How can a small helical protein grip a surface rich in polar groups, when water is already a good partner for them? That is the problem at this site on a bacterial N-acetyltransferase, where a polar stretch of helix lies beside a strand and its adjoining loop.

Target sequence: MNGYKLRSATNADSDAIKELVFAVLREYRLQPDPDGTDSDLRDIETNYLRSGGCFDVLVDSCGAIVGTVGLYPIDSATCELRKMYLSRQVRGRGQGRWLLEHALARAKEIGFQRIVLETASVLKEAIVLYTRYGFRPYQAPHLSHRCDGAYILALF

Starting minibinder, 68 residues: RLTREERIAAARGRLLRFAAIRLRVIDELGREKDLSDPEDRREYESFAAESYRHIGISRSALLELIAQ

Modelled complex:
Amino acid sequence: MNGYKLRSATNADSDAIKELVFAVLREYRLQPDPDGTDSDLRDIETNYLRSGGCFDVLVDSCGAIVGTVGLYPIDSATCELRKMYLSRQVRGRGQGRWLLEHALARAKEIGFQRIVLETASVLKEAIVLYTRYGFRPYQAPHLSHRCDGAYILALF
Amino acid sequence: RLTREERIAAARGRLLRFAAIRLRVIDELGREKDLSDPEDRREYESFAAESYRHIGISRSALLELIAQ
């Protein structure tokens, strides 16, 4: 937390965001999918900001992007938590908790009634964190190819 | 406390507002992209398909929930 801050992303951040997201995916032996699952990162402003969601980045004291989190509007009442990642150097210092708490607050501020996410079981730290905040497993009709679980939280 | 009719009207309003936002963004994106360029065309088509899917899914789920 000391020397870190959250700010909204713009499309100027797209390359740095992709670099972080793809590095984390490869670290966990998950395949980046820039033309499919990860194509939303090419135009963060259209896919997140203009569409009624948000996309925030965690920056260090040098201005480097070290974390990401997006709220994608699924429908009028539901957002999906997407692209919640931290660079390796900042994990284990409470930044994941902080990032999740921020995302939940933002979802409530925007007016979503619930938040969903899909995740891979290899992201064990994230799953522990989601469970502690009251996310519950739910049966998603279709999971993305690199995900094996879906979770839901009522915000009100 | 809202009546059943007021809850349905509010939910319908939220659905229509969501659909209007997504349709506007689809239209704006179609004006911004060069659809003869394969990358731009792919981005536009992917966004439009995703948006129509969410509008359809969201509307059906919301209406089904209200019908309870």
């Amino acid at each position: 937390m000391n020397g870190y801050k959250l700010r909204s992303a713009t499309n100027a951040d797209s390359d740095a965001i992709k670099e972080l997201v793809f590095a984390v995916l490869r670290e966990y032996r998950l395949q980046p999918d820039p033309d499919g699952t990860d194509s939303d990162l090419r135009d963060i402003e259209t896919n997140y900001l203009r569409s009624g969601g948000c996309f925030d980045v965690l920056v260090d004291s040098c201005g480097a992007i070290v974390g990401t989190v997006g709220l994608y509007p699924i429908d009028s009442a539901t957002c999906e938590l997407r692209k919640m990642y931290l660079s390796r150097q900042v994990r284990g210092r409470g930044q994941g908790r902080w990032l999740l708490e921020h995302a939940l607050a933002r979802a409530k501020e925007i007016g979503f009634q619930r938040i969903v996410l899909e995740t891979a079981s290899v992201l064990k730290e994230a799953i522990v964190l989601y469970t502690r905040y009251g996310f519950r497993p739910y049966q998603a009709p279709h999971l993305s190819h690199r995900c094996d679980g879906a979770y839901i939280l009522a915000l009100f | 406390r809202l009546t059943r009719e007021e809850r349905i009207a509010a939910a319908r309003g939220r659905l229509l507002r969501f659909a209007a936002i997504r349709l506007r963004v689809i239209d704006e994106l179609g004006r911004e992209k060069d659809l003869s360029d394969p990358e731009d065309r792919r981005e536009y088509e992917s966004f439009a398909a995703e948006s129509y899917r969410h509008i359809g899914i969201s509307r059906s789920a919301l209406l089904e929930l209200i019908a309870q």

All structures and binding changes here are computed predictions, with nothing measured in the lab.

Q: What do Arg14→Ser, Glu39→Tyr and Leu62→Arg do to the starting binder?

A: They are predicted to impair binding greatly, and are discarded. Binder Arg14 only grazes target Ser76 and Gln113, Glu39 grazes target Arg42, and Leu62 has no lasting partner. Such light contacts do not explain why the variant cannot be placed reliably.

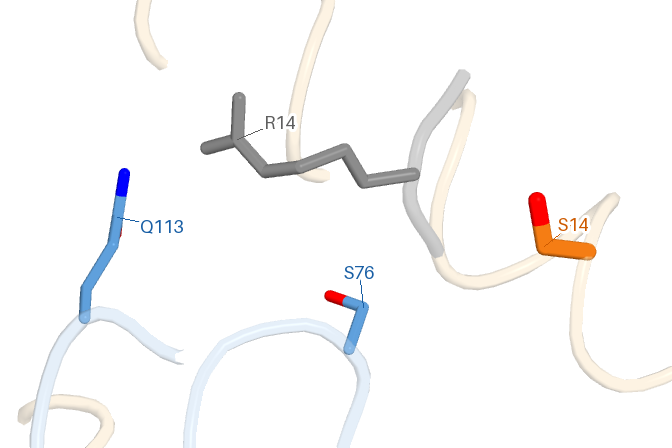
Arg14→Ser overlaid on the earlier pose near target Ser76 and Gln113, with the old side chain gray, the new orange and target residues blue. In every panel, a dashed line is a polar contact in that particular model; the text follows the consensus of the predictions, so the two can differ.

Q: How about Glu5→Ala with Leu29→Tyr, both in the binder's first helix?

A: This pair is also predicted to impair binding severely, leaving no dependable arrangement. Binder Leu29 rests against target Thr46, while Glu5 makes no stable contact. Tyrosine may be too bulky there, and the starting design stays.

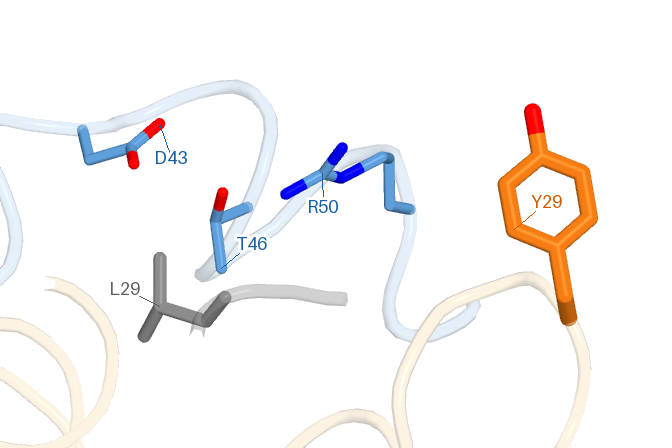
Leu29→Tyr overlaid on the earlier pose, with target Asp43, Thr46 and Arg50.

Q: What follows from Phe18→Leu and Phe47→Leu, one in each helix?

A: Predicted binding is greatly impaired, so both rings stay. Binder Phe18 lies along target Pro73 to Ser76, and Phe47 covers target Thr46 and Asn47. Leucine is still hydrophobic but lacks a broad, flat face, which may be why docking becomes uncertain.

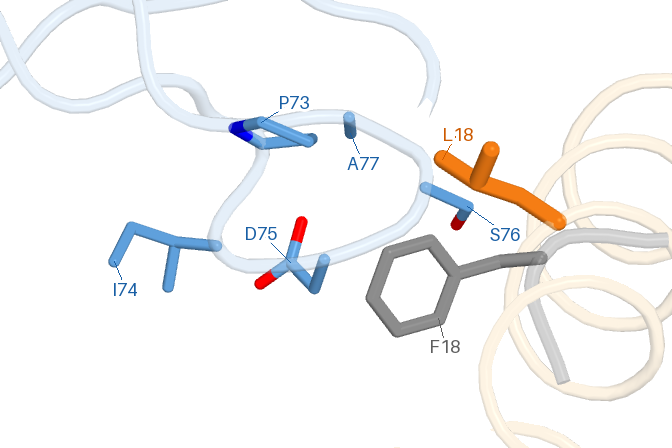
Phe18→Leu overlaid on the earlier pose, with target Pro73 through Ala77.

Q: And Arg24→Thr, Phe47→Tyr and Leu62→Lys?

A: These are predicted to impair binding sharply, and are dropped. Binder Arg24 only brushes target Arg50, so Phe47 is the one substantial contact altered. An added hydroxyl could crowd target Thr46 and Asn47, but no trustworthy complex emerges to show it.

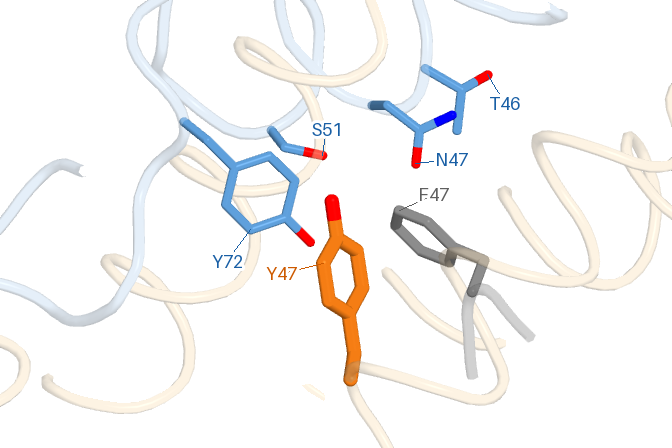
Phe47→Tyr overlaid on the earlier pose, with target Thr46, Asn47, Ser51 and Tyr72.

Q: What happens with Leu16→Glu and Val25→Thr in the first helix?

A: They are predicted to improve binding greatly, and both carry forward. Threonine resembles valine in shape, so binder Thr25 still nestles against target Arg50 while adding a hydrogen bond to its backbone. That is the likelier cause, since binder position 16 has no stable contact before or after.

Elsewhere, binder Arg14 and Ile21 gain packing with target Gln113 and Gly52, and binder Lys33 pairs with target Asp43. Binder Phe18, Arg22 and Glu43 lose their respective links to target Ile74, Tyr72 and Arg42.

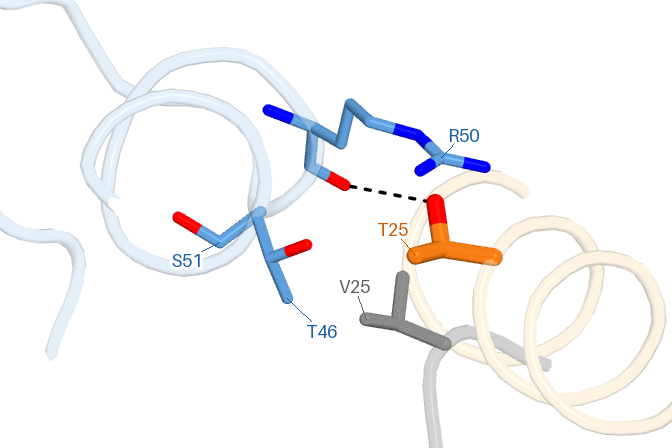
Val25→Thr with target Thr46, Arg50 and Ser51.

Q: How does the best design so far respond to Arg14→Ser with Phe18→Met?

A: A large impairment of binding is predicted, with no credible placement, and neither is kept. Binder Arg14 now leans on target Gln113, and Phe18 on target Pro73, Asp75 and Ser76. Short serine and flexible methionine probably cover these surfaces less well.

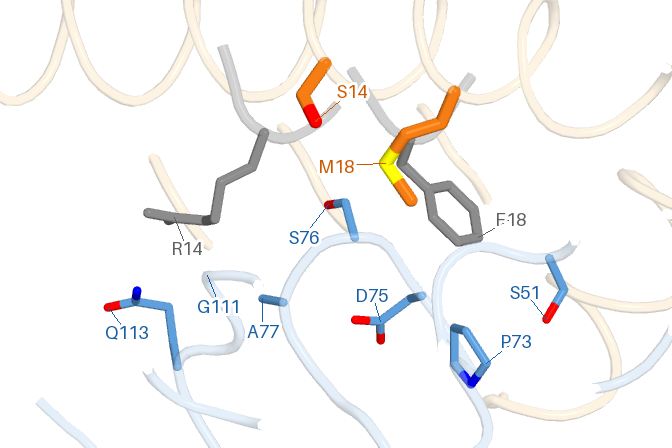
Phe18→Met and Arg14→Ser overlaid on the earlier pose, with target residues including Pro73, Asp75, Ser76 and Gln113.

Q: What about His54→Gln and Ile57→Thr in the second helix?

A: The pair is predicted to improve binding and is retained. Binder His54 sits against target Tyr72 and Ile74; glutamine keeps the Ile74 contact and hydrogen-bonds to the target's Pro73 backbone. Binder Thr57 touches target Asp75 more lightly than isoleucine does, so the new bond is the more plausible benefit.

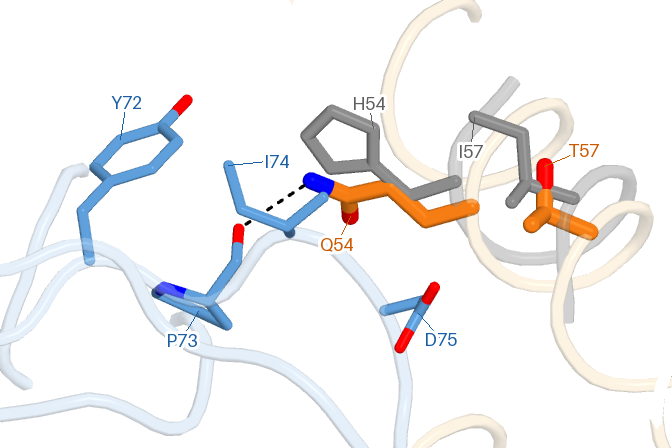
His54→Gln and Ile57→Thr with target Tyr72 through Asp75.

Q: What comes of adding Arg22→Gln, Glu50→Arg and Leu63→Glu?

A: Modelled binding improves, and all three join the best design so far. Binder Glu50 hardly reaches target Tyr72, whereas the longer arginine lies against that ring and hydrogen-bonds to target Asn47, Ser51 and Tyr72. Binder Gln22 preserves a bond to the target's Ser51 backbone, Glu63 has no stable contact, and Phe18 loses its packing with target Pro73. The new bonds may help, but no mutation is tested alone.

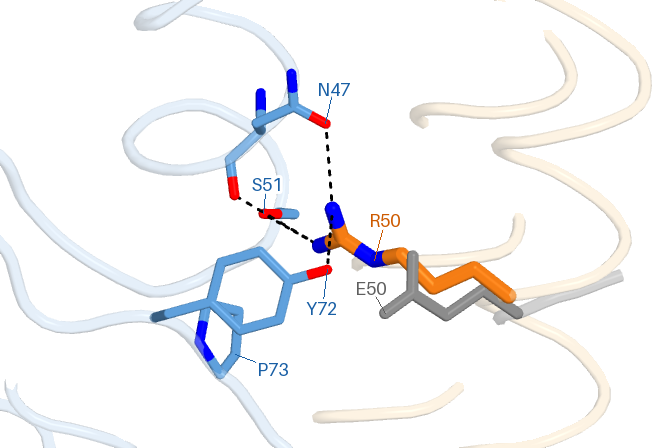
Glu50→Arg with target Asn47, Ser51, Tyr72 and Pro73.

Q: How do Ile21→Phe, Gln22→Lys and Arg50→Phe fare?

A: They are predicted to impair binding heavily and are set aside. All three original binder residues contact target Ser51. Two new rings and a lysine might crowd that spot, though the variant's position is too uncertain to tell.

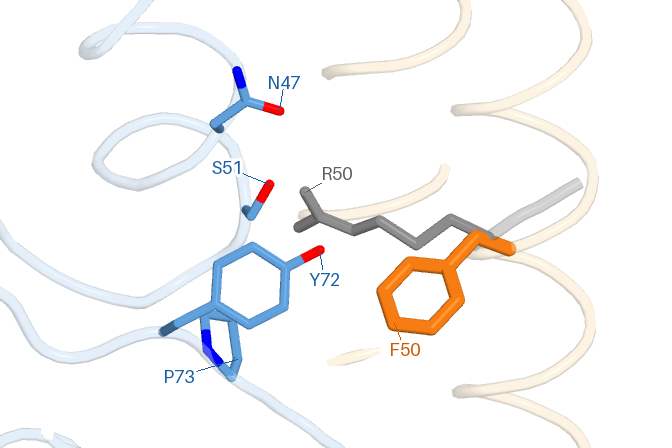
Binder Arg50→Phe with target Asn47, Ser51, Tyr72 and Pro73.

Q: What is the effect of Ile21→Val, Arg24→Leu and Phe47→Gln?

A: The variant is predicted to impair binding greatly, finds no convincing fit and is rejected. Binder Ile21 and Phe47 both press on target Ser51, while Arg24 has no regular partner. Shortening Ile21 and making position 47 polar probably weakens the hydrophobic cover over the target helix.

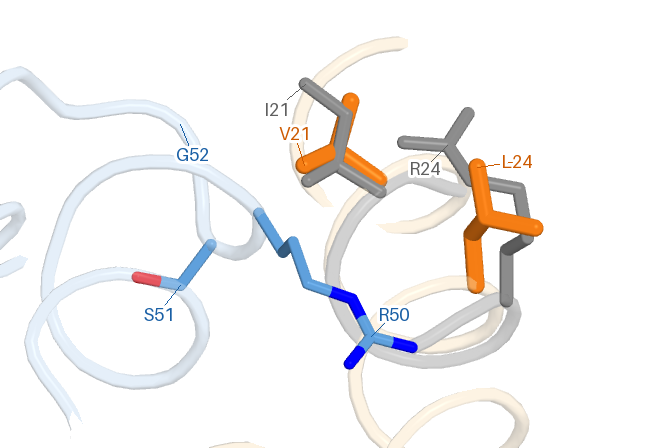
Ile21→Val and Arg24→Leu overlaid on the earlier pose, with target Arg50, Ser51 and Gly52.

Q: And Gln22→Phe with Phe47→Leu?

A: Again, predicted binding is severely impaired, with no reliable complex, and nothing changes hands. Phenylalanine's side chain cannot hydrogen-bond to the target's Ser51 backbone, and leucine offers less surface to target Thr46 and Ser51. Either loss could be responsible.

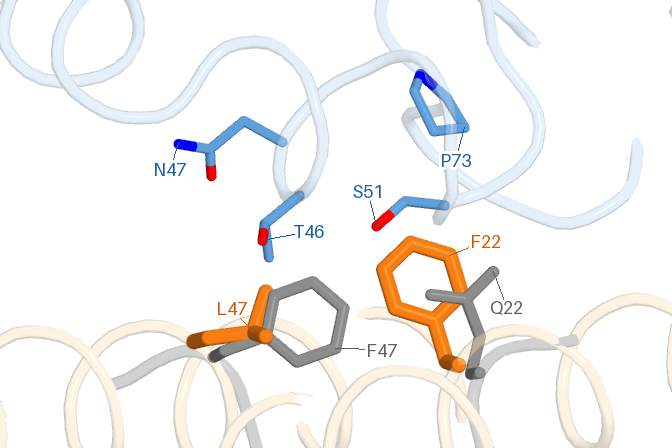
Phe47→Leu and Gln22→Phe with target Thr46, Asn47, Ser51 and Pro73.

Q: What do Phe18→Tyr and Glu28→Asp bring?

A: They are predicted to impair binding greatly and are not kept. Binder Tyr18 gains hydrogen bonds to the backbone of target Pro73 and Ile74, but the shorter Asp28 loses the salt bridge to target Arg50. Binder Arg50 also loses bonds to target Ser51 and the Asn47 backbone, and binder Gln54 its bond to target Pro73. These losses apparently outweigh the gains.

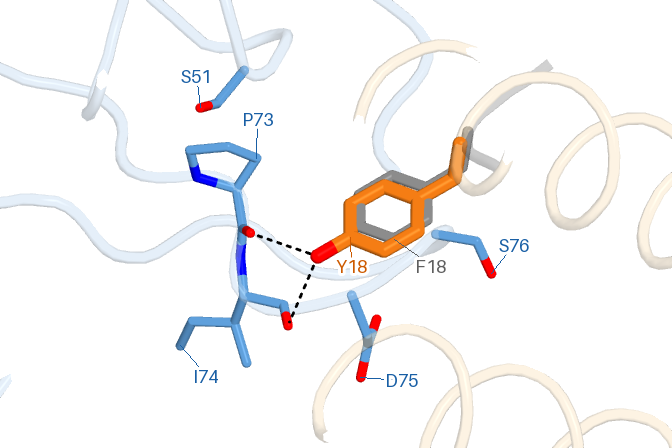
Phe18→Tyr with target Ser51 and Pro73 through Ser76.

Q: What results from Leu15→Asp, Glu28→Lys and Leu29→Val in the first helix?

A: Computed binding is strongly impaired, so they are dropped. Binder Lys28 replaces the salt bridge to target Arg50 with a like charge, and the smaller Val29 scarcely reaches target Thr46. Both plausibly loosen the fit, as binder Phe47 and Arg50 also lose contacts with target Ser51. Binder position 15 only skims target Ser76 either way.

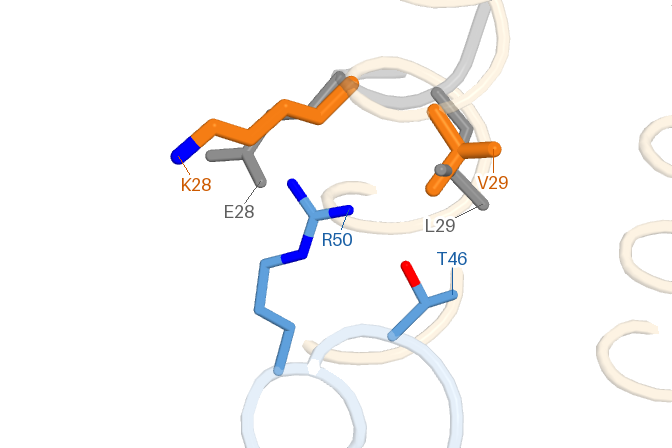
Leu29→Val and Glu28→Lys with target Thr46 and Arg50.

Q: How about Leu15→Phe with Arg50→Val?

A: Binding is predicted to be about unchanged, and the best design so far stands. Binder Phe15 still only skims target Ser76. Val50 gives up all of arginine's hydrogen bonds, while binder Gln54 gains one to target Tyr72. That may compensate, or the arginine's bonds may be worth little more than the bonds to water they replace.

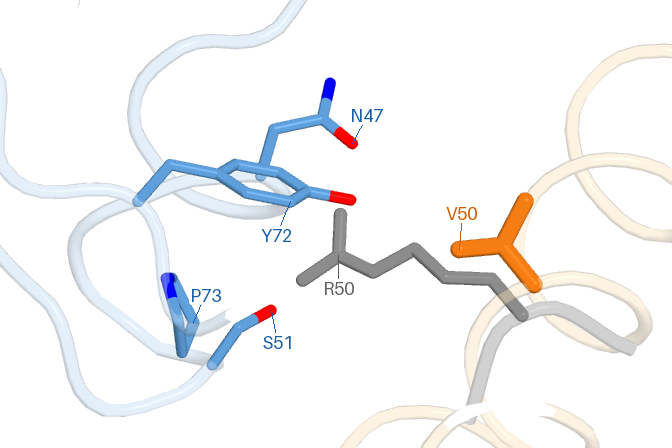
Binder Arg50→Val with target Asn47, Ser51, Tyr72 and Pro73.

Q: What happens with Glu28→Thr, Glu32→His and Arg50→Ala?

A: The trio is predicted to impair binding greatly and is discarded. The binder shifts, with Thr28 and His32 against target Lys124 and Ala50 near target Arg136. Since valine is tolerated at binder position 50, losing both glutamates' salt bridges to target Arg50 is the likelier cause.

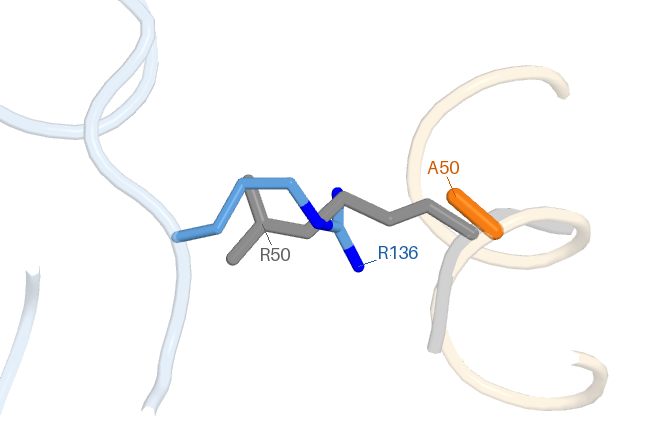
Binder Arg50→Ala near target Arg136, with the old binder overlaid on the new pose.

Q: What do Ile21→Leu and Glu32→Arg do?

A: They are predicted to impair binding sharply, leave the docking unresolved and are not adopted. Binder Arg32 would put a positive charge where glutamate pairs with target Arg50, suggesting repulsion. Leucine's different branching may also fit target Ser51 poorly.

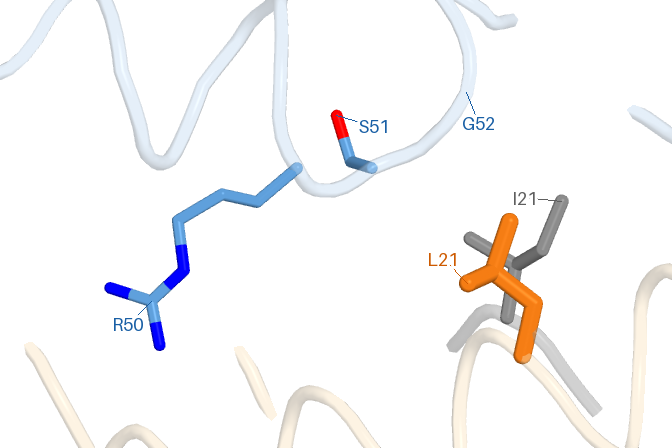
Ile21→Leu overlaid on the earlier pose, with target Arg50, Ser51 and Gly52.

The best design overall carries Leu16→Glu, Arg22→Gln, Val25→Thr, Glu50→Arg, His54→Gln, Ile57→Thr and Leu63→Glu. It is predicted to bind far better than the start, with a confidently modelled interface.

Final sequence: RLTREERIAAARGRLERFAAIQLRTIDELGREKDLSDPEDRREYESFAARSYRQIGTSRSALEELIAQ

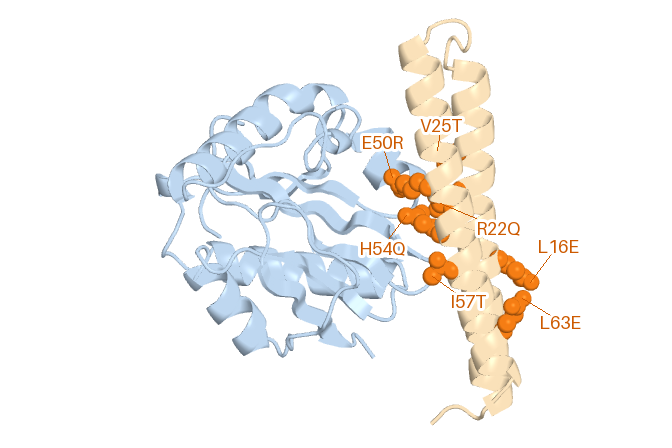
The final complex, with the target pale blue, the binder pale orange and side chains that differ from the start as orange spheres.

The predictions favor a binder that combines close hydrophobic packing with hydrogen bonds to the target's backbone. Binder Ile21, Leu29 and Phe47 cover target Thr46 and Ser51, while binder Phe18 covers target Asp75 and Ser76. Neutral polar side chains at binder Gln22, Thr25, Gln54 and Ser58 reach the backbone of target Ser51, Arg50, Pro73 and Ser76, respectively. Glutamates at binder positions 28 and 32 pair with target Arg50, and binder Arg14 rests on target Gln113. Binder position 50 appears more forgiving, accepting arginine or valine.

Because mutations always come in groups here, the cautions are inferences. The predictions disfavor replacing either interface phenylalanine, even with tyrosine, reshaping Ile21 or Leu29, trimming Arg14, and shortening, neutralizing or reversing the glutamates that face target Arg50.